Minibinder design against a DUF5615 domain-containing protein from Cyanophyceae

Target sequence: MIRLYLDEDSQDRSLLRALRARNIDAIAVQEPQTEGLIDVEQLRLATKQRRVLYSHNIGDFYQLHTEFIASGEKHSRIALLAQNYSVGEQVRAILEFISNKTAEEMESQLEFLSKYLRS

Starting binder: QEEDYKEFASPESIQKIINYLRDLIEDGEGYSNSDLRYMLEFLYKRVKNKDFKAEIDELFKMLDARQ

Computed backbone of the complex, before any changes:
Amino acid sequence: MIRLYLDEDSQDRSLLRALRARNIDAIAVQEPQTEGLIDVEQLRLATKQRRVLYSHNIGDFYQLHTEFIASGEKHSRIALLAQNYSVGEQVRAILEFISNKTAEEMESQLEFLSKYLRS
Amino acid sequence: QEEDYKEFASPESIQKIINYLRDLIEDGEGYSNSDLRYMLEFLYKRVKNKDFKAEIDELFKMLDARQ
């Protein structure tokens, strides 16, 4: 099963509670030792923990993704969703993402989760 | 000499990113045209070299033809 790493800008307390209520393994970067990490450090930490990084910061993580492509550095995966979705919509998109992807895909992929919310 | 200002990456790296986007447009199930357009526009604004911009323009045309 896919496990999540919520970046600094995506760690909404209601979102974390809703995900964990559904037995989704998610951590947030609120803990003191992860506070203040820059985006590349967060992505590398998520990769080391074999977690998909979930973020609302589409521009910064897309840029970082292209830098990893260019250098050949691998990461676990980046899942992006714009900030203007409700907690319920975010949970629905995440659940669909998890159900459509295997946990064993360690490829350097970036996905927009909004595709799981279109009619 | 087309050494305009420094590119953000080597020509080989920029070409890898262009190739990645081309593959997504050609084979990217589950990517909306608006998502792919955002990705192309982001790259287009960062690239200085006119040959790379022309390649990205070709990708914009491919994206428009997906519909």

All structures and binding effects described here are computed predictions, not measurements.

Round 1. Y20N/D35E is predicted to impair binding relative to the starting design. Binder Tyr20, in helix 1, hydrogen-bonds to target His65 and packs against His65 and Ile69. Binder Asp35, in helix 2, rests on target Phe112 and forms a salt bridge with Arg118. Asparagine gives up the ring, while glutamate keeps the charge but carries it farther out. The variant cannot be placed reliably, and either mutation could be responsible.

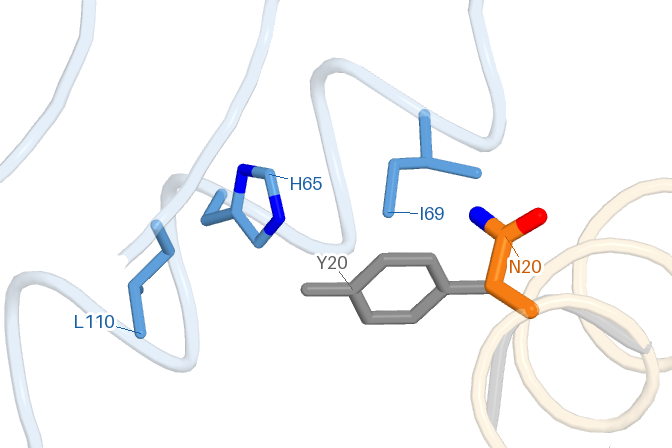
Y20N laid onto the earlier pose near target His65, Ile69 and Leu110, with the old side chain gray, the new one orange and target residues blue. Here and below, any dashes link polar atoms that lie close in one sampled model; the text follows the consensus of the predictions, so the two can differ.

Round 2. With D35Y, the modelled interface deteriorates. Tyrosine removes the charge that paired with target Arg118 and puts a bulky ring where a short side chain met Phe112. No dependable binding mode emerges, so crowding and the loss of charge are both possible explanations. The starting design remains the current lead.

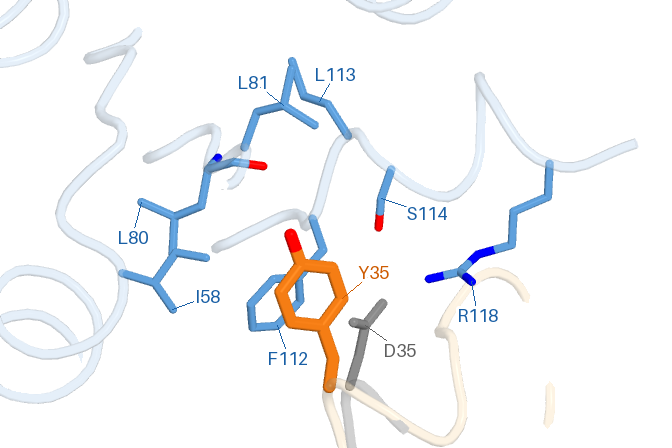
D35Y laid onto the earlier pose, among target residues including Ile58, Phe112 and Arg118.

Round 3. G30Q brings a predicted gain. Gly30, in the loop between binder helices 1 and 2, only grazes target Lys115. Glutamine adds an amide that can both donate and accept hydrogen bonds, and it forms them with target Gln109 and Glu111. These probably help secure the loop beside the target's strand. The variant becomes the current lead.

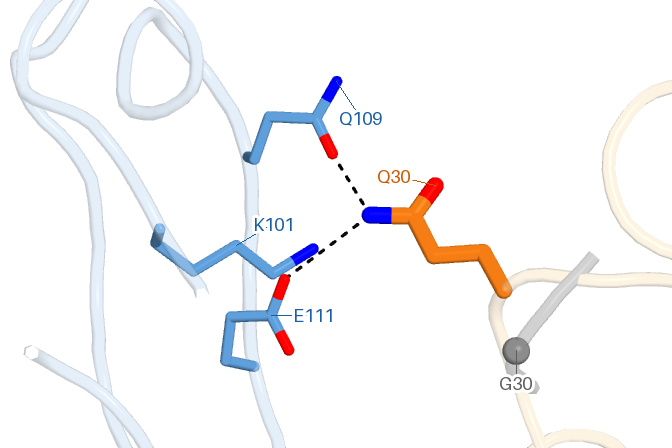
G30Q, with the old binder laid onto the new pose, near target Lys101, Gln109 and Glu111.

Round 4. S13V/D35W underperforms the current lead in silico. Binder Ser13, in helix 1, makes only slight contact with target Ala70. Binder Asp35 still packs against target Phe112, though the lead no longer shows its salt bridge. The variant's placement is uncertain. As with tyrosine, a large ring may fit poorly at position 35, but the valine could also contribute.

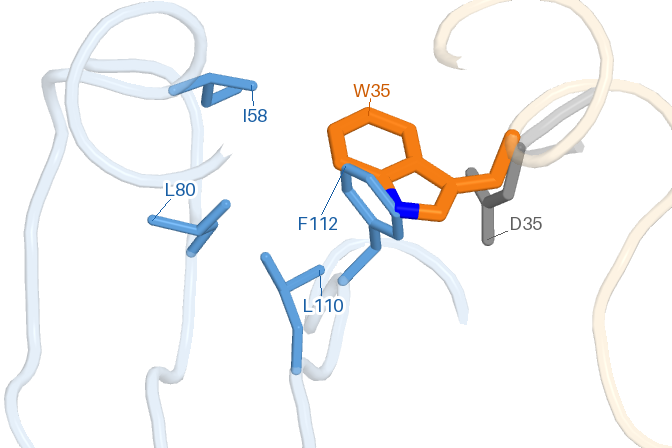
D35W laid onto the earlier pose near target Ile58, Leu80, Leu110 and Phe112.

Round 5. S13A/I17N is expected to enhance affinity. In binder helix 1, Ala13 brushes target Ala70 just as serine did. Ile17 packed against target Thr66 and Ala70, whereas Asn17 hydrogen-bonds to the Thr66 backbone and packs against Thr66 and Ile69. Elsewhere, binder Lys6 gains a salt bridge with target Glu67, and binder Phe8 and Phe42 reach target Thr66. Binder Met39 loses its backbone hydrogen bond to target Tyr62, and binder Arg46 leaves target Gln63. The new contacts or alanine's preference for helices could explain the result. Both mutations carry forward.

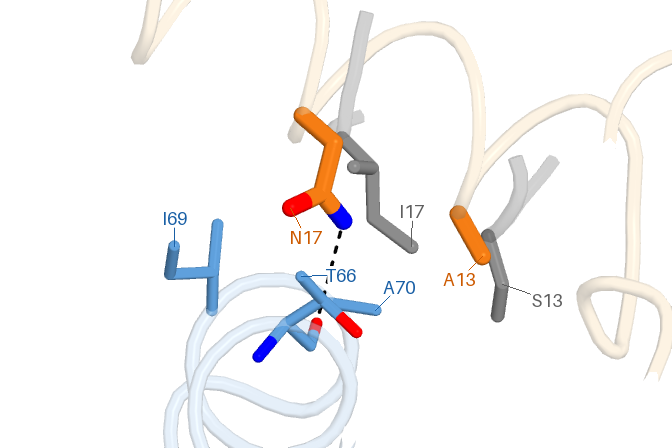
I17N and S13A beside target Thr66, Ile69 and Ala70.

Round 6. K6E/L43E leaves predicted binding essentially unchanged. Lys6, in a loop near the binder's N-terminus, packed against target Gln63 and paired with Glu67, but glutamate holds no lasting contact. In binder helix 2, Leu43 had no consistent partner, and Glu43 just reaches target Tyr62 and Thr66. Binder Arg46 gains a hydrogen bond to target Thr66, while binder Phe8 and Phe42 lose Thr66 and binder Asn17 loses target Ile69. The salt bridge may be dispensable, or the changes may offset one another. Neither mutation is kept.

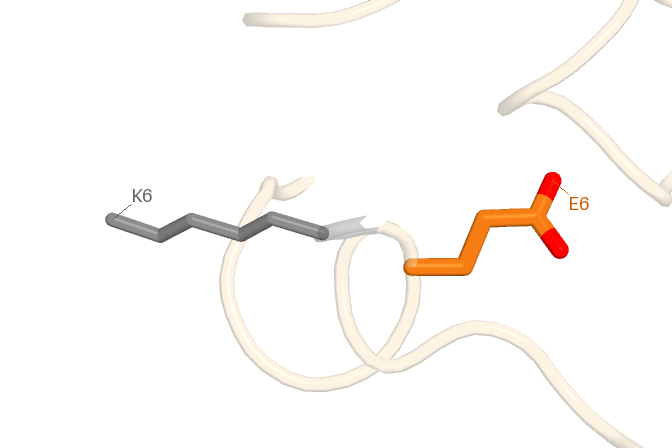
K6E, with the old binder laid onto the new pose and no target residue close enough to draw.

Round 7. K6R/K16E/S34K produces a large predicted loss. Arginine preserves the charge that binder Lys6 offered target Glu67. Lys16, in binder helix 1, packed against target Ala70 and hydrogen-bonded to its backbone, while Ser34, in helix 2, lay at the edge of target Arg118. Glutamate cannot donate that hydrogen bond, and Lys34 could repel the arginine. Both explanations are tentative, since the mutations come together and yield no reliable pose.

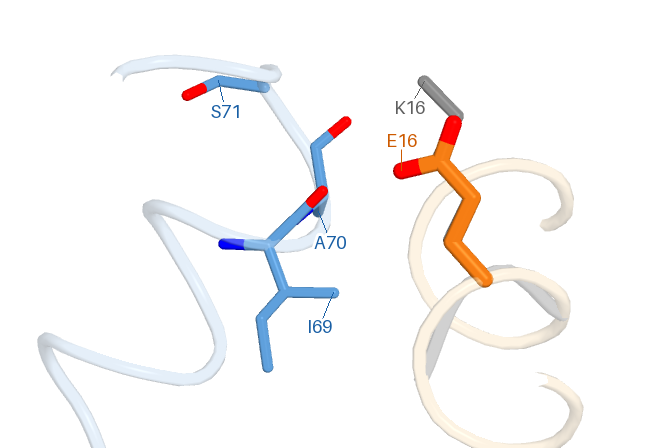
K16E laid onto the earlier pose near target Ile69, Ala70 and Ser71.

Round 8. A9L/N17I/L43E outperforms the current lead in silico. Binder loop position 9 has no persistent target contact as either alanine or leucine. Restoring Ile17 trades the backbone hydrogen bond and Ile69 contact for packing on target Thr66 and Ala70. Binder Glu43 now packs against target Tyr62 and hydrogen-bonds to it, as a carboxylate can with a tyrosine hydroxyl. Binder Phe42 moves from target Thr66 to Gly59, and binder Arg46 hydrogen-bonds to Thr66. The salt bridge from binder Lys6 and the Thr66 contact of binder Phe8 disappear. Glu43 is a plausible contributor, but it brought no net benefit alongside K6E, so the credit stays with the combination, which becomes the current lead.

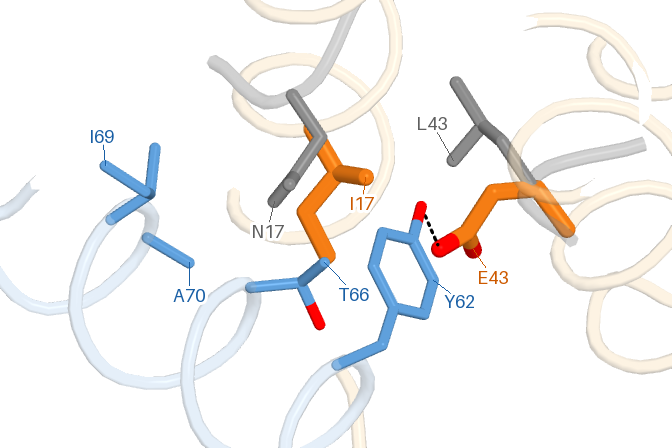
N17I and L43E with target Tyr62, Thr66, Ile69 and Ala70.

Round 9. The modelled interface deteriorates sharply with F8M/I17L/R46K. Binder Phe8 skimmed target Glu67 from its loop, and methionine finds no steady partner. Binder Leu17 keeps target Thr66 and Ala70 and adds Ile69. In binder helix 2, Lys46 hydrogen-bonds to target Gln63 instead of Thr66. Binder Lys16 and Glu43 lose their hydrogen bonds, and binder Phe42 leaves target Gly59. These conservative substitutions appear to disturb their neighbours, though none can be singled out.

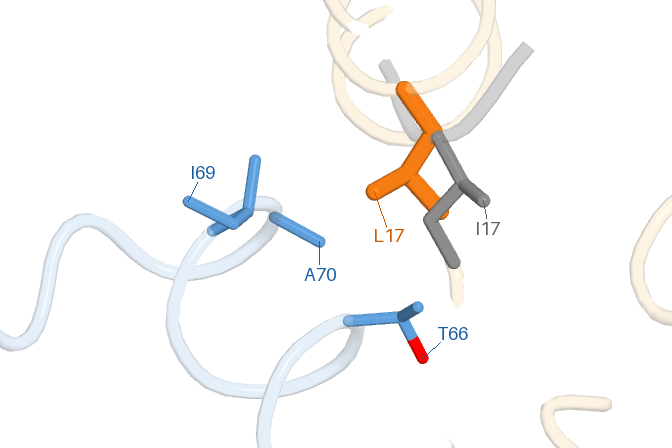
I17L beside target Thr66, Ile69 and Ala70.

Round 10. I17M/D35N is expected to reduce affinity substantially. Methionine replaces the branched binder side chain on target Thr66 and Ala70 with a longer, more flexible one. Asparagine keeps roughly the size of binder Asp35 against target Phe112 but removes its charge. The complex is too uncertain to assign contacts. If position 35 is responsible, bulk alone cannot explain its sensitivity.

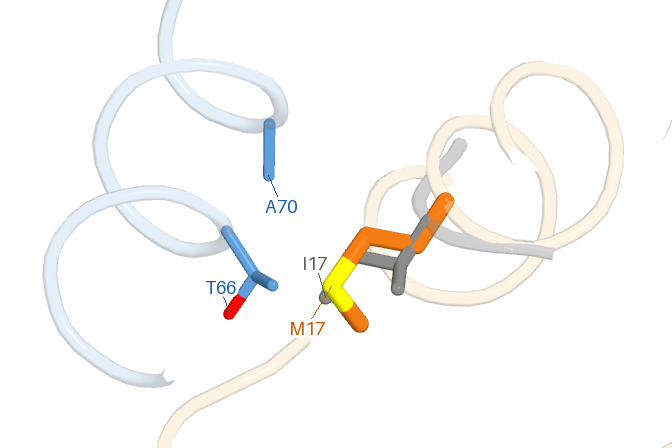
I17M near target Thr66 and Ala70.

Round 11. Y20N/L21F is predicted to impair binding severely. Asparagine again removes the binder ring that lay on target His65 and Ile69. Next along helix 1, phenylalanine enlarges binder Leu21, which only lightly touched target Tyr62. No trustworthy pose results. The recurrence of Y20N casts suspicion on it, but the added bulk could also matter.

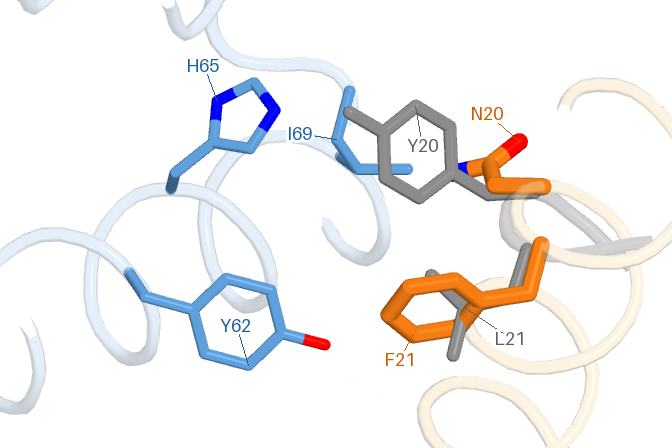
Y20N and L21F laid onto the earlier pose near target Tyr62, His65 and Ile69.

Round 12. Y20F gives a large predicted loss. Removing only the hydroxyl leaves the ring packed against target His65, but the hydrogen bond and the Ile69 contact vanish, and the binder shifts. Binder Ala13 takes over target Ala70 from binder Ile17, while binder Tyr38 and Phe42 lose target Tyr62 and Gly59, respectively. The hydroxyl seems to help position the whole binder, including helix 2.

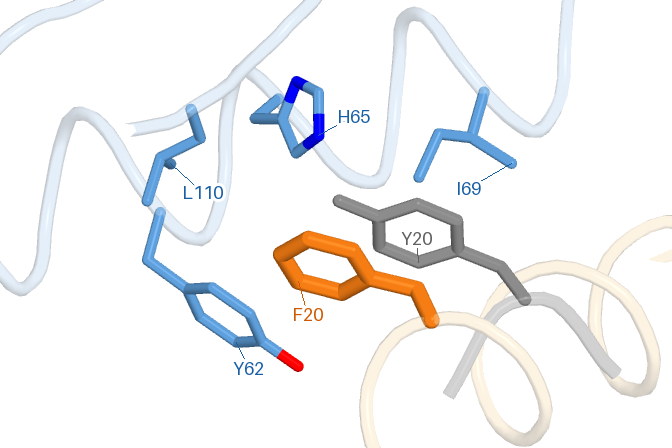
Y20F among target Tyr62, His65, Ile69 and Leu110.

Round 13. Y20S underperforms heavily in silico. Serine offers a hydroxyl on a much shorter side chain, which misses target His65 and scarcely reaches Ile69. Binder Phe42 also loses its packing on target Gly59, as does binder Glu43 on target Tyr62. Together with Y20F, this suggests that the site needs both a hydroxyl and a ring to hold it in place.

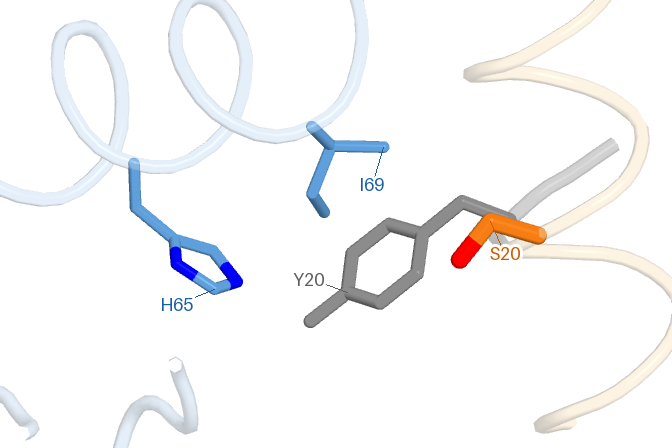
Y20S near target His65 and Ile69.

Round 14. Y31N is expected to reduce affinity. From the binder's loop, Tyr31 hydrogen-bonds to the backbone of target Leu110 and packs against Leu110 and Phe112 in the strand. Asparagine retains only a glancing contact with Phe112, and binder Ile17 slips off target Ala70. The small amide apparently lacks the reach and nonpolar surface to cover this patch.

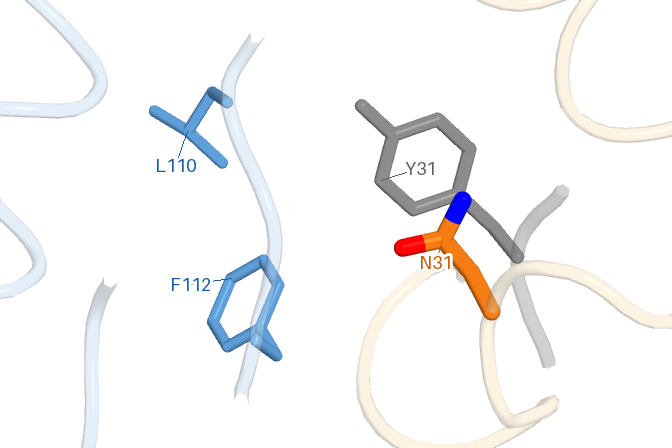
Y31N beside target Leu110 and Phe112.

Round 15. A large predicted loss follows M39L/F42H/E43I. All of these positions lie in binder helix 2. Met39 packed against target Tyr62 and Phe112, Phe42 covered Gly59, Tyr62 and Gln63, and Glu43 hydrogen-bonded to Tyr62. Leucine is shorter and branched, histidine is more polar, and isoleucine's side chain cannot hydrogen-bond. The variant has no well-defined placement, possibly because so much changes around target Tyr62 at once.

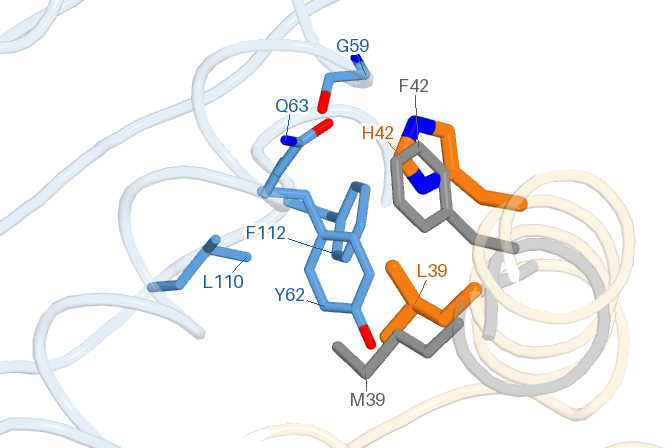
F42H and M39L near target Gly59, Tyr62, Gln63, Leu110 and Phe112.

Round 16. With A13V/I17V/Y38A, the modelled interface deteriorates markedly. Binder Val13 packs more fully against target Ala70, while the shortened Val17 keeps only Thr66. Tyr38, in binder helix 2, packed against target Ile58, Tyr62 and Phe112 and hydrogen-bonded to the Gly59 backbone. Alanine keeps none of this, and binder Phe42 also loses target Gln63. Removing the tyrosine is the likeliest cause, although it is not tested alone.

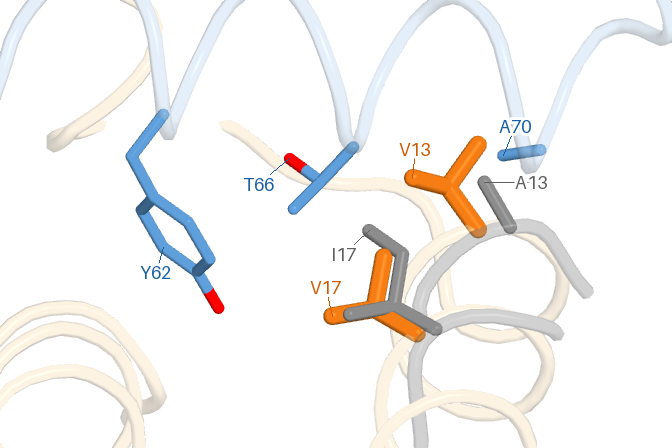
I17V and A13V near target Tyr62, Thr66 and Ala70.

Round 17. L21G is predicted to impair binding greatly. Binder Leu21 had only a marginal contact with target Tyr62, and glycine has no stable one. That difference hardly explains the result. Leucine may instead support the binder's own packing, and glycine tends to destabilize helices.

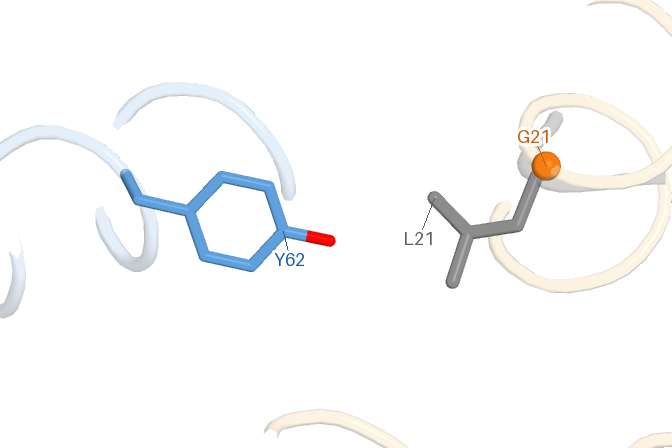
L21G near target Tyr62.

The best design overall is the lead from round 8, which carries A9L/S13A/G30Q/L43E relative to the start. It far outperforms the starting design in silico, and its interface is predicted with confidence.

Final binder: QEEDYKEFLSPEAIQKIINYLRDLIEDGEQYSNSDLRYMLEFEYKRVKNKDFKAEIDELFKMLDARQ

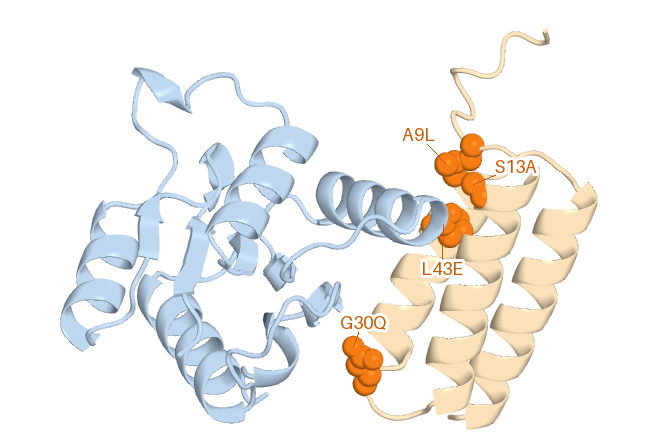
The final complex, with the target pale blue, the binder pale orange and side chains that differ from the start shown as orange spheres.

The predictions favor a binder that covers both the target's helical surface, from Ile58 to Ala70, and the strand bearing Gln109, Leu110 and Phe112. The clearest preferences come from single mutations. Binder position 20 favors tyrosine, combining a ring and a hydroxyl against target His65 and Ile69. The binder's loop favors glutamine at 30 to hydrogen-bond with target Gln109, and tyrosine at 31 to cover Leu110 and Phe112. Leucine is worth keeping at binder position 21 despite its slight contact, and so is the short, acidic Asp35 against target Phe112, since every variant replacing it fares worse.

Other preferences rest on combined mutations and are less certain. In binder helix 2, the models favor aromatic Tyr38 and Phe42 and flexible, nonpolar Met39 around target Tyr62, with Glu43 hydrogen-bonding to that tyrosine and Arg46 to Thr66. In binder helix 1, they favor Lys16 as a donor to the target Ala70 backbone and Ile17 against Thr66 and Ala70, although asparagine at 17 also appears in an improved design. The predictions argue against shrinking the interface tyrosines, placing large rings at binder position 35 or glycine at 21, and assuming that a conservative substitution is harmless.